# Antibody Fv design against the cation-independent mannose-6-phosphate receptor

The site on this fragment of the bovine cation-independent mannose-6-phosphate receptor (UniProt P08169) consists mostly of loops rich in charged side chains, amides and glycine. These groups are comfortable in water, so a binder has to repay the cost of burying them. All structures and binding outcomes here come from computation, not measurement.

Target: LLCGVSDGKQRFDLSALARHSELEQNWEAVDGSQREAEKKHFFINICHRVLQTGQARGCPEDAAVCAVDKNGSKNLGRFISSPTREKGNIQLSYSDGDECGGGQKIITNITLMCKPGDLESAPVLTTSRADGCFYEFEWRTAAACVL

Starting Fv: VH: QVQLVQSGAEVKKPGASVKVSCKAFGYTFTDYYLHWVRQAPGQGLEWVGWINPNSGGTKYAQKFKGRVTMTRDTSISTAYMELSRLRSDDTAVYYCARDEGYSYGFFDYWGQGTMVTVSS VL: DIQMTQSPSSVSASVGDRVTIACRASQSISSYLNWYQQRPGKAPQLLIYAASSLQSGVPSRFSGSGSGTDFTLTINSLQPEDFATYYCQQSYRIPYTFGGGTKLEIK

In silico complex, binder last:
Amino acid sequence: LLCGVSDGKQRFDLSALARHSELEQNWEAVDGSQREAEKKHFFINICHRVLQTGQARGCPEDAAVCAVDKNGSKNLGRFISSPTREKGNIQLSYSDGDECGGGQKIITNITLMCKPGDLESAPVLTTSRADGCFYEFEWRTAAACVL
Amino acid sequence: QVQLVQSGAEVKKPGASVKVSCKAFGYTFTDYYLHWVRQAPGQGLEWVGWINPNSGGTKYAQKFKGRVTMTRDTSISTAYMELSRLRSDDTAVYYCARDEGYSYGFFDYWGQGTMVTVSS
Amino acid sequence: DIQMTQSPSSVSASVGDRVTIACRASQSISSYLNWYQQRPGKAPQLLIYAASSLQSGVPSRFSGSGSGTDFTLTINSLQPEDFATYYCQQSYRIPYTFGGGTKLEIK
């Protein structure tokens, strides 16, 4: 597996977003459309499983995205595919998450968009499908810029 | 009123098993994790593991893996901890304790404790 | 595992005194530090969660502070019911671990 993509002329590397040490923190997004007690927190890593610390301490070991709420934690997808180029952006598709009904497993897509000079941004939840089987995040970051 | 009521004291021989129960009252049993914490006589507190009563998912401290099993029966709001192949250093009070499960991992309510004595 | 070290292991004090108990983690645990009081023969009771948040029903003479690796429980103006053993506990990472305890005794 690669933490980058090349299309023959341009090269991209997402490694700056990867969190490997428990001294670091997972990237985080909150579904702010919910009441506080029902809020779902998303813990996200790039090209690596989430760190099992803090609020993510109960996350499944192999989750690259983990949702946590009062009812527990869920694996929203694993890092088992390399990033791809999608219409000028980079897409990271995390698949083979927890079961979500009908024999389906949860998939999470992260679309990373170049924003020069900004490595302090965070992913934003843009889609949470009603059946609980699919999630999308958008992330504007310098790490998504061409090398 | 939140309350956790545990089963009574047990005396066991080395090599036996013990199963301690913890019945929950006054809250929605499946909304909170239940943990087991033990305390040997005159000693400090030691975390054994937790169960998510909603899913049945468990986590155990490494020193207990292979000897401990945590289960629950949601129809009677009761959690269980079974410890097998008992030895004398398993003698302790075993507490169940409630945790919100998603925040700071604090134990806001505790059972009264169950003394388990392991002696020949 | 994250080791939690409490000091002192015991302290002798009088009613009305101010007492400070320290807890140190072997690595940063952010604010994932909780404090409990245990009276003899009883289960522990939560005092402070998230390093500094006072549990409902706990008297305001109890306070907690710290972040990272170093934490403090402070009891202002000790009362007779405060003579007990105090434990810190980290919840930053599984397994949860406790400090060795601080026994607070009447002078």
């Amino acid at each position: 597996l690669l933490c980058g993509v090349s299309d023959g002329k341009q090269r991209f590397d997402l490694s700056a977003l990867a969190r490997h040490s428990e001294l670091e923190q997972n990237w985080e997004a909150v579904d702010g459309s919910q009441r506080e007690a029902e809020k779902k927190h998303f813990f996200i890593n790039i090209c690596h499983r989430v760190l099992q610390t803090g609020q993510a301490r109960g996350c499944p070991e192999d989750a690259a995205v983990c949702a946590v709420d009062k009812n527990g934690s869920k694996n929203l997808g694993r890092f088992i595919s390399s990033p791809t180029r999608e219409k000028g952006n980079i897409q990271l598709s995390y698949s083979d998450g927890d079961e979500c009904g009908g024999g389906q497993k949860i998939i999470t897509n992260i679309t990373l968009m170049c924003k020069p000079g900004d490595l302090e941004s965070a992913p934003v939840l843009t889609t949470s499908r009603a059946d609980g089987c699919f999630y999308e995040f958008e992330w504007r970051t310098a790490a998504a810029c061409v090398l | 009123q939140v309350q956790l009521v545990q089963s009574g004291a047990e005396v066991k021989k080395p090599g036996a098993s013990v199963k301690v129960s913890c019945k929950a009252f006054g809250y929605t049993f499946t909304d909170y994790y239940l943990h087991w914490v033990r305390q040997a006589p005159g000693q400090g507190l030691e975390w054994v593991g937790w169960i998510n009563p909603n899913s049945g998912g468990t986590k155990y401290a490494q020193k207990f893996k292979g000897r401990v099993t945590m289960t629950r029966d949601t129809s009677i709001s009761t959690a269980y901890m079974e410890l097998s192949r008992l030895r004398s250093d398993d003698t302790a009070v075993y507490y169940c304790a409630r945790d919100e499960g998603y925040s700071y991992g604090f134990f806001d309510y505790w059972g009264q404790g169950t003394m388990v004595t392991v002696s020949s | 595992d994250i080791q939690m070290t409490q000091s002192p292991s015991s302290v002798s004090a009088s009613v009305g005194d101010r007492v400070t108990i320290a807890c140190r983690a072997s690595q940063s645990i952010s604010s994932y530090l909780n404090w409990y009081q245990q009276r003899p023969g009883k289960a522990p009771q939560l005092l402070i969660y998230a390093a500094s948040s006072l549990q409902s029903g706990v008297p305001s003479r109890f306070s907690g502070s710290g972040s990272g690796t170093d934490f403090t429980l402070t009891i202002n103006s000790l009362q007779p019911e405060d003579f007990a053993t105090y434990y810190c506990q980290q919840s930053y990472r599984i397994p949860y671990t406790f400090g060795g305890g601080t026994k607070l005794e009447i002078k």

HC and LC mark the antibody's heavy and light chains, each numbered sequentially. At the start, target Arg57 hydrogen-bonds to LC Tyr96 and the backbones of HC Ser103 and LC Ser91. LC Tyr32 and Tyr92 rest against target Gly54, and HC Trp50 covers target Gly58. On one flank, LC Gln27 and Arg93 engage target Glu22. On the other, HC Tyr33, Asn52 and Tyr102 meet the target stretch from Asp69 to Gly72. Each design is compared with the parent sequence, meaning the best so far.

1. For HC K59N with LC I94W, the predicted binding outlook is strongly negative. In the parent, HC Lys59 in CDR-H2 has no lasting contact, and LC Ile94 in CDR-L3 grazes target Arg57. The mutant cannot be placed reliably on the target. An indole may crowd the arginine's surroundings, but the two mutations cannot be judged separately.

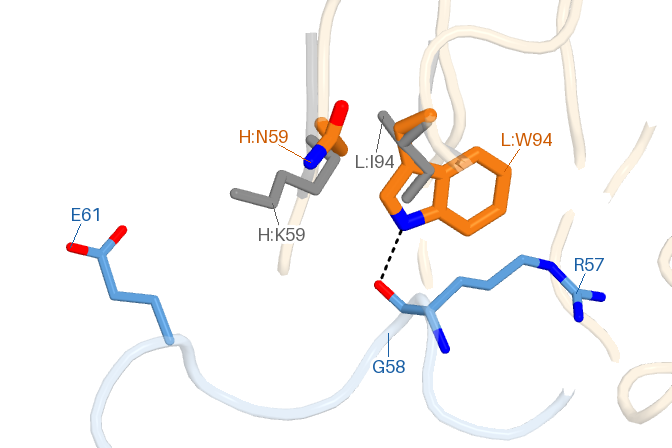
LC I94W and HC K59N with target Arg57, Gly58 and Glu61, showing old side chains in gray, new ones in orange and target residues in blue. Dashes in these pictures mark polar contacts in a single prediction; the discussion ignores those that don't recur across predictions.

2. The variant with HC K59N and LC Y32W is predicted to be a far worse binder than the parent sequence. LC Tyr32 in CDR-L1 lies against target Gly54 and hydrogen-bonds to the backbone of target Gln55. Tryptophan is larger and lacks the hydroxyl, which could spoil that fit, but no dependable complex emerges to show which mutation is responsible.

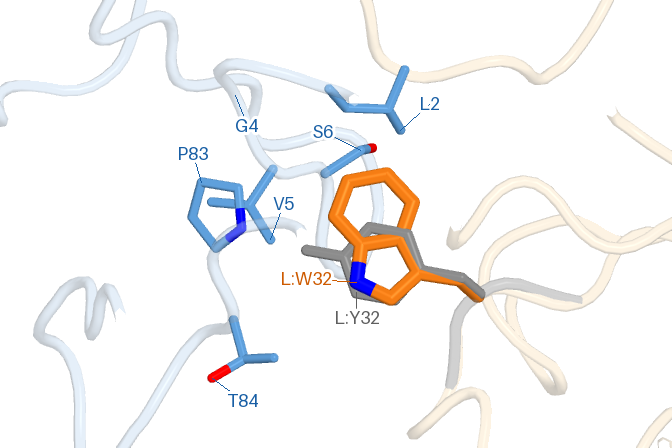
LC Y32W, with the parent overlaid on the new pose, beside target Leu2, Val5, Pro83 and Thr84.

3. After HC K59N and LC Y96W, the binder likely binds much more loosely. LC Tyr96 in CDR-L3 offers target Arg57 both a ring to rest on and a hydrogen bond. The mutant's binding position is uncertain. An indole cannot accept a hydrogen bond as a hydroxyl does, a plausible cost, though the HC mutation again confounds the comparison.

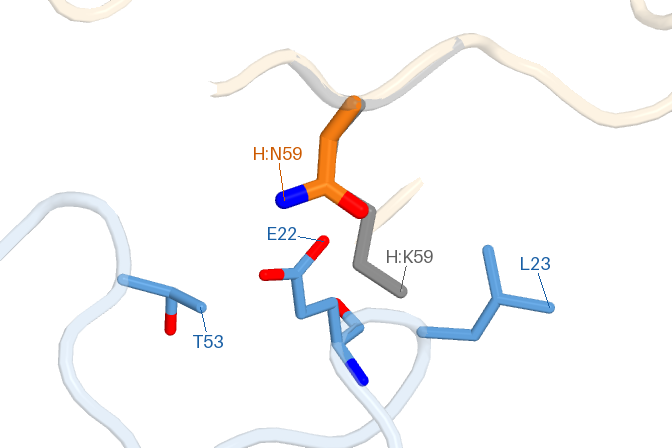
HC K59N, with the parent overlaid on the new pose, beside target Glu22, Leu23 and Thr53.

4. The binder with HC K59Y is predicted to underperform the parent sequence by a wide margin. This single mutation leaves the Fv without a well-defined placement. Since the lysine has no stable target partner to lose, the contacts do not explain the result.

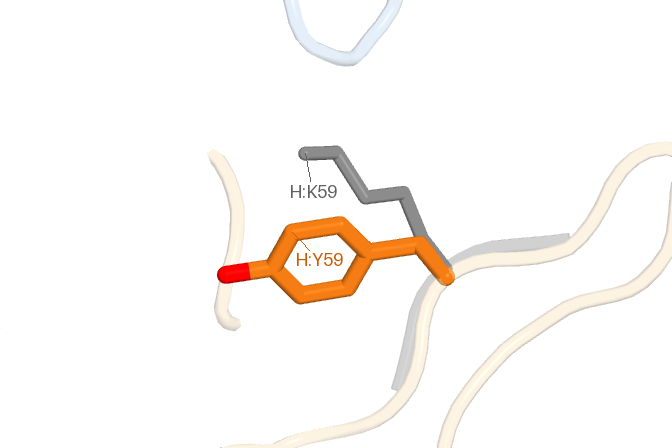
HC K59Y, with the parent overlaid on the new pose and no target residue near enough to draw.

5. Taken on its own, HC D99E appears to favor binding slightly in the model. HC Asp99 in CDR-H3 makes no consistent contact, whereas glutamate forms a salt bridge with target Arg57. The extra methylene presumably brings the carboxylate within reach. HC Tyr102 loses its contact with target Asp69, which may limit the gain. The mutation is carried forward.

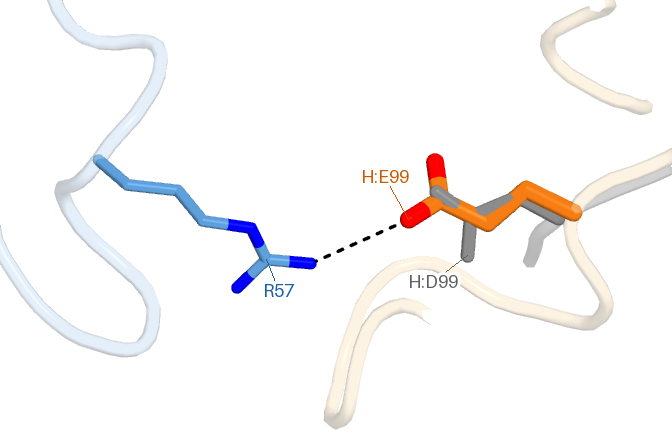
HC D99E with target Arg57.

6. Following HC K59N/E99D and LC Q27R, the Fv is expected to bind far more weakly, and its placement becomes unreliable. The mutations remove the salt-bridging glutamate and a lysine that now brushes target Gln52, Gly58 and Cys59. They also replace LC Gln27 in CDR-L1, a hydrogen-bond partner of target Glu22. Undoing a slight gain seems insufficient to explain so large a drop, so the other mutations probably contribute.

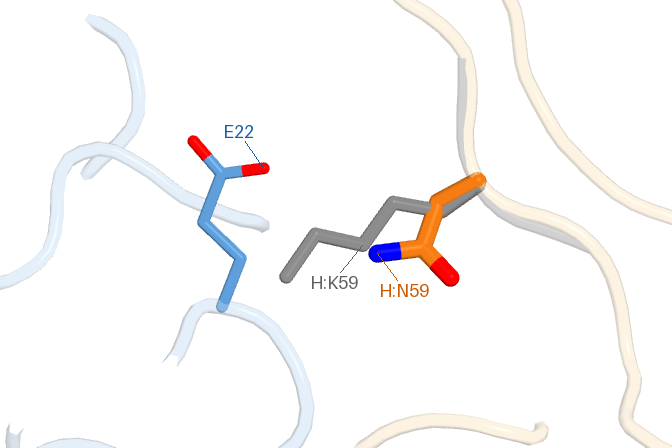
HC K59N, with the parent overlaid on the new pose, beside target Glu22.

7. With HC Y33W/E99D and LC I94Y, the predicted outlook for binding is negative. The larger rings turn glancing contacts into packing: HC Trp33 in CDR-H1 against target Gly72, and LC Tyr94 against target Arg57. HC Tyr102 also regains target Asp69. However, the salt bridge to target Arg57 disappears, as do HC Trp50's packing with target Gly58 and LC Tyr32's bond to the target Gln55 backbone. The added bulk apparently fails to repay those losses.

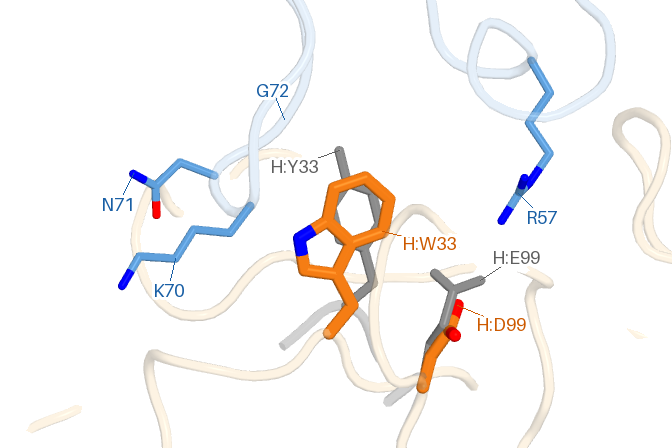
HC Y33W/E99D with target Arg57, Lys70, Asn71 and Gly72.

8. Against this target, HC K59N/E100D/G101W is predicted to be a far better binder than the parent sequence. Where HC Gly101 in CDR-H3 has no steady partner, tryptophan lies across target His41, Val68, Asp69 and Lys70. The first two sit in strands and plausibly give the indole a firm, partly nonpolar floor. In CDR-H2, HC Asn52 shifts its hydrogen bond from the backbone of target Asn71 to that of Lys70. HC Asn54 bonds there too and leans on target Asn71. Neither HC Asn59 nor HC Asp100 holds a contact, so tryptophan is the likeliest contributor, although it is not tested alone. HC K59N is evidently tolerable in this setting. All three mutations are carried forward.

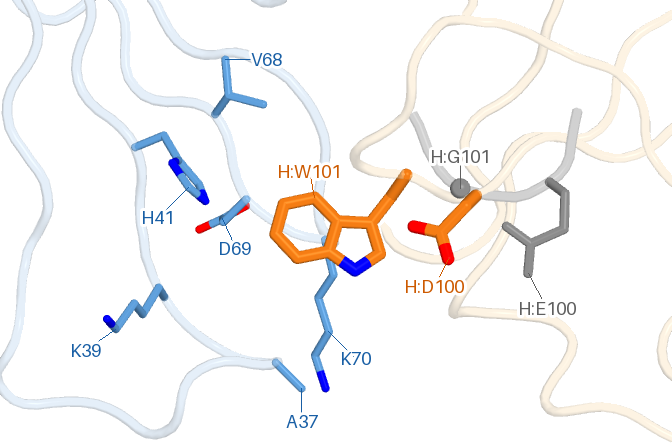
HC E100D/G101W with target His41, Val68, Asp69 and Lys70.

9. After LC S91R, the binder is expected to bind much more loosely. LC Ser91 in CDR-L3 holds target Arg57 through its backbone, a bond that needs no long side chain. The mutant yields no trustworthy complex, perhaps because it adds bulk and positive charge beside the target's own arginine.

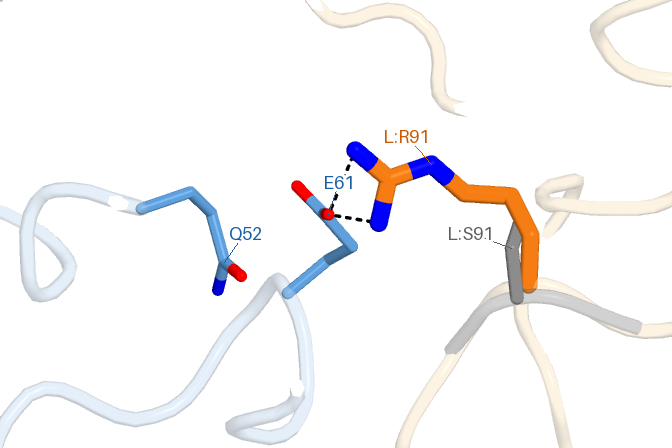
LC S91R, with the parent overlaid on the new pose, beside target Gln52 and Glu61.

10. The binder with HC Y109S and LC S28Y/S30Y falls far short of the parent sequence in predicted binding. The two CDR-L1 serines make little or no contact, while LC Tyr28 rests on target Leu23, and LC Tyr30 bonds to that leucine's backbone and lies against target Gln25. Elsewhere, HC Asp31 meets target Lys70 and the HC Trp101 backbone bonds to target Arg57, but the CDR-H2 rearrangement from design 8 is undone. HC residue 109, at the base of CDR-H3, has no stable target contact in either form, so any harm there is probably indirect, through weaker loop support.

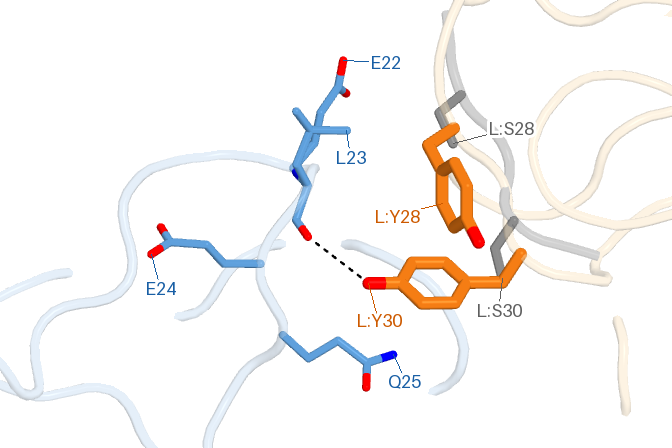
LC S28Y/S30Y with target Glu22, Leu23, Glu24 and Gln25.

11. Taken together, LC R24Q/S28Y/S30Y appear binding-neutral in the model, and the parent sequence stays. The tyrosines repeat their contacts from design 10, HC Asn54 gains packing with target Lys70, and LC residue 24 in CDR-L1 remains unengaged. Target Glu22 loses its salt bridge to LC Arg93, and its hydrogen bond to LC Gln27 gives way to simple packing, so gains and losses may cancel. The comparison casts suspicion on HC Y109S in design 10.

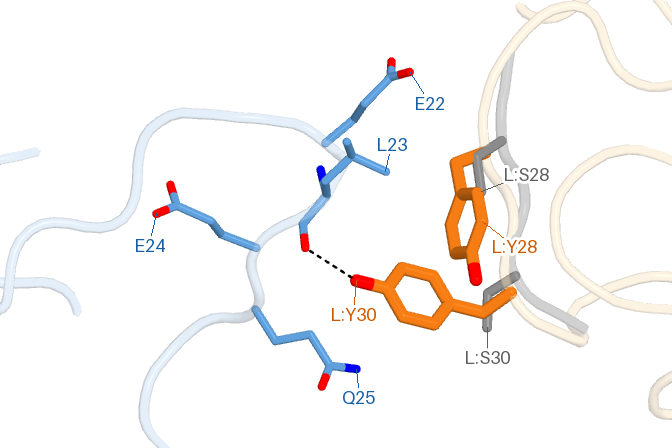
LC S28Y/S30Y beside the target stretch from Glu22 to Gln25.

12. Following LC S28Y/S30R, the Fv is predicted to bind more strongly. In place of the largely idle serines, LC Tyr28 covers target Glu22 and Leu23, and LC Arg30 lies along target Gln25 and hydrogen-bonds to it. The gain comes despite target Glu22 again losing its bonds to LC Gln27 and Arg93. A flexible, positive donor may suit this acidic loop better than a second tyrosine, though design 11 also differs at LC residue 24. Both mutations are carried forward.

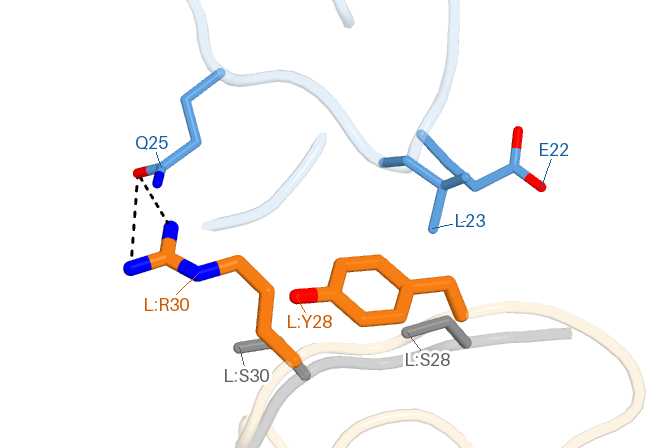
LC S28Y/S30R with target Glu22, Leu23 and Gln25.

13. For HC W50Q, the computed binding outlook is sharply negative. HC Trp50 in CDR-H2 sits on target Gly58, whose lack of a side chain lets a flat ring approach the backbone. Glutamine probably cannot replace that broad surface, and no reliable binding arrangement is found.

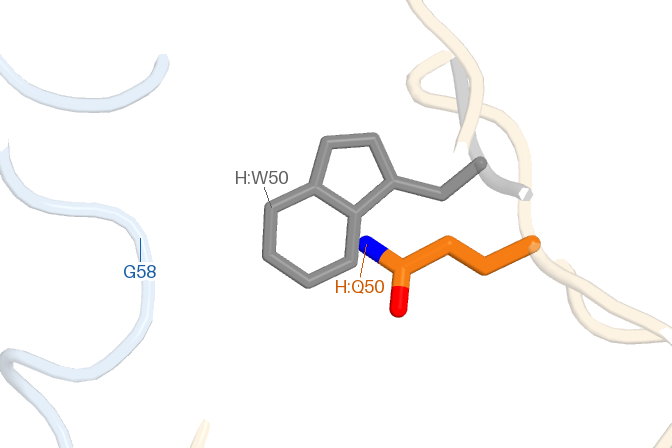
HC W50Q with target Gly58.

14. The LC Y28F variant is predicted to be about as good a binder as the parent sequence, which is retained. Phenylalanine keeps the contacts with target Glu22 and Leu23, suggesting that the hydroxyl is dispensable. New packing by HC Tyr102, LC Tyr32 and LC Tyr92, against target Phe43, Gln55 and Glu22 respectively, brings no clear benefit.

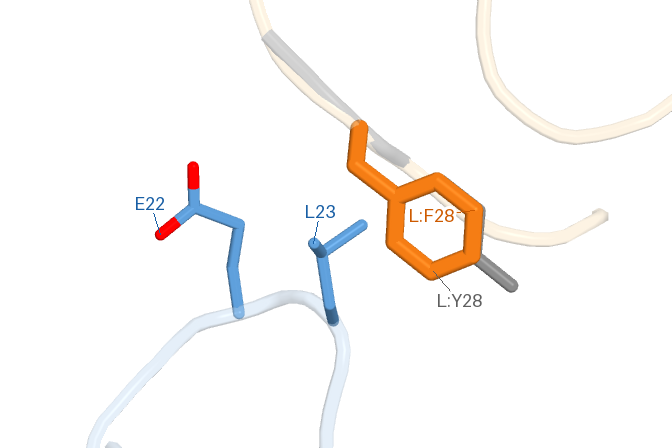
LC Y28F with target Glu22 and Leu23.

Design 12 is the best overall and is predicted to bind far better than the start, with a confidently modelled interface. It carries HC K59N/D99E/E100D/G101W and LC S28Y/S30R.

Final Fv: VH: QVQLVQSGAEVKKPGASVKVSCKAFGYTFTDYYLHWVRQAPGQGLEWVGWINPNSGGTNYAQKFKGRVTMTRDTSISTAYMELSRLRSDDTAVYYCAREDWYSYGFFDYWGQGTMVTVSS VL: DIQMTQSPSSVSASVGDRVTIACRASQYIRSYLNWYQQRPGKAPQLLIYAASSLQSGVPSRFSGSGSGTDFTLTINSLQPEDFATYYCQQSYRIPYTFGGGTKLEIK

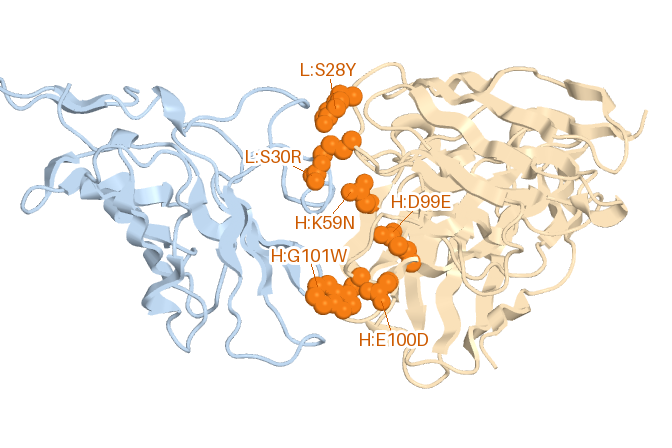
The final complex, with the target pale blue, the binder pale orange and side chains that differ from the start as orange spheres.

The predictions favor a binder that surrounds target Arg57 with a long acidic side chain at HC 99, tyrosine at LC 96, and backbone hydrogen bonds from HC Ser103 and LC Ser91. They also favor rings over the target's glycines: HC Trp50 on Gly58, and LC Tyr32 and Tyr92 on Gly54. The largest gain accompanies tryptophan at HC 101, over target His41 and Val68, with HC Asn52 and Asn54 holding the target Lys70 backbone. At the acidic target loop around Leu23, the preferred pairing is an aromatic ring at LC 28 with arginine at LC 30.

The clearest mutations to avoid are HC W50Q, HC K59Y and LC S91R, each predicted to be very costly alone. HC Y109S and tryptophan at LC 32, 94 or 96 are also suspect, though seen only in combinations. Larger side chains seem most useful where they reach unused target surface and leave the network around target Arg57 intact.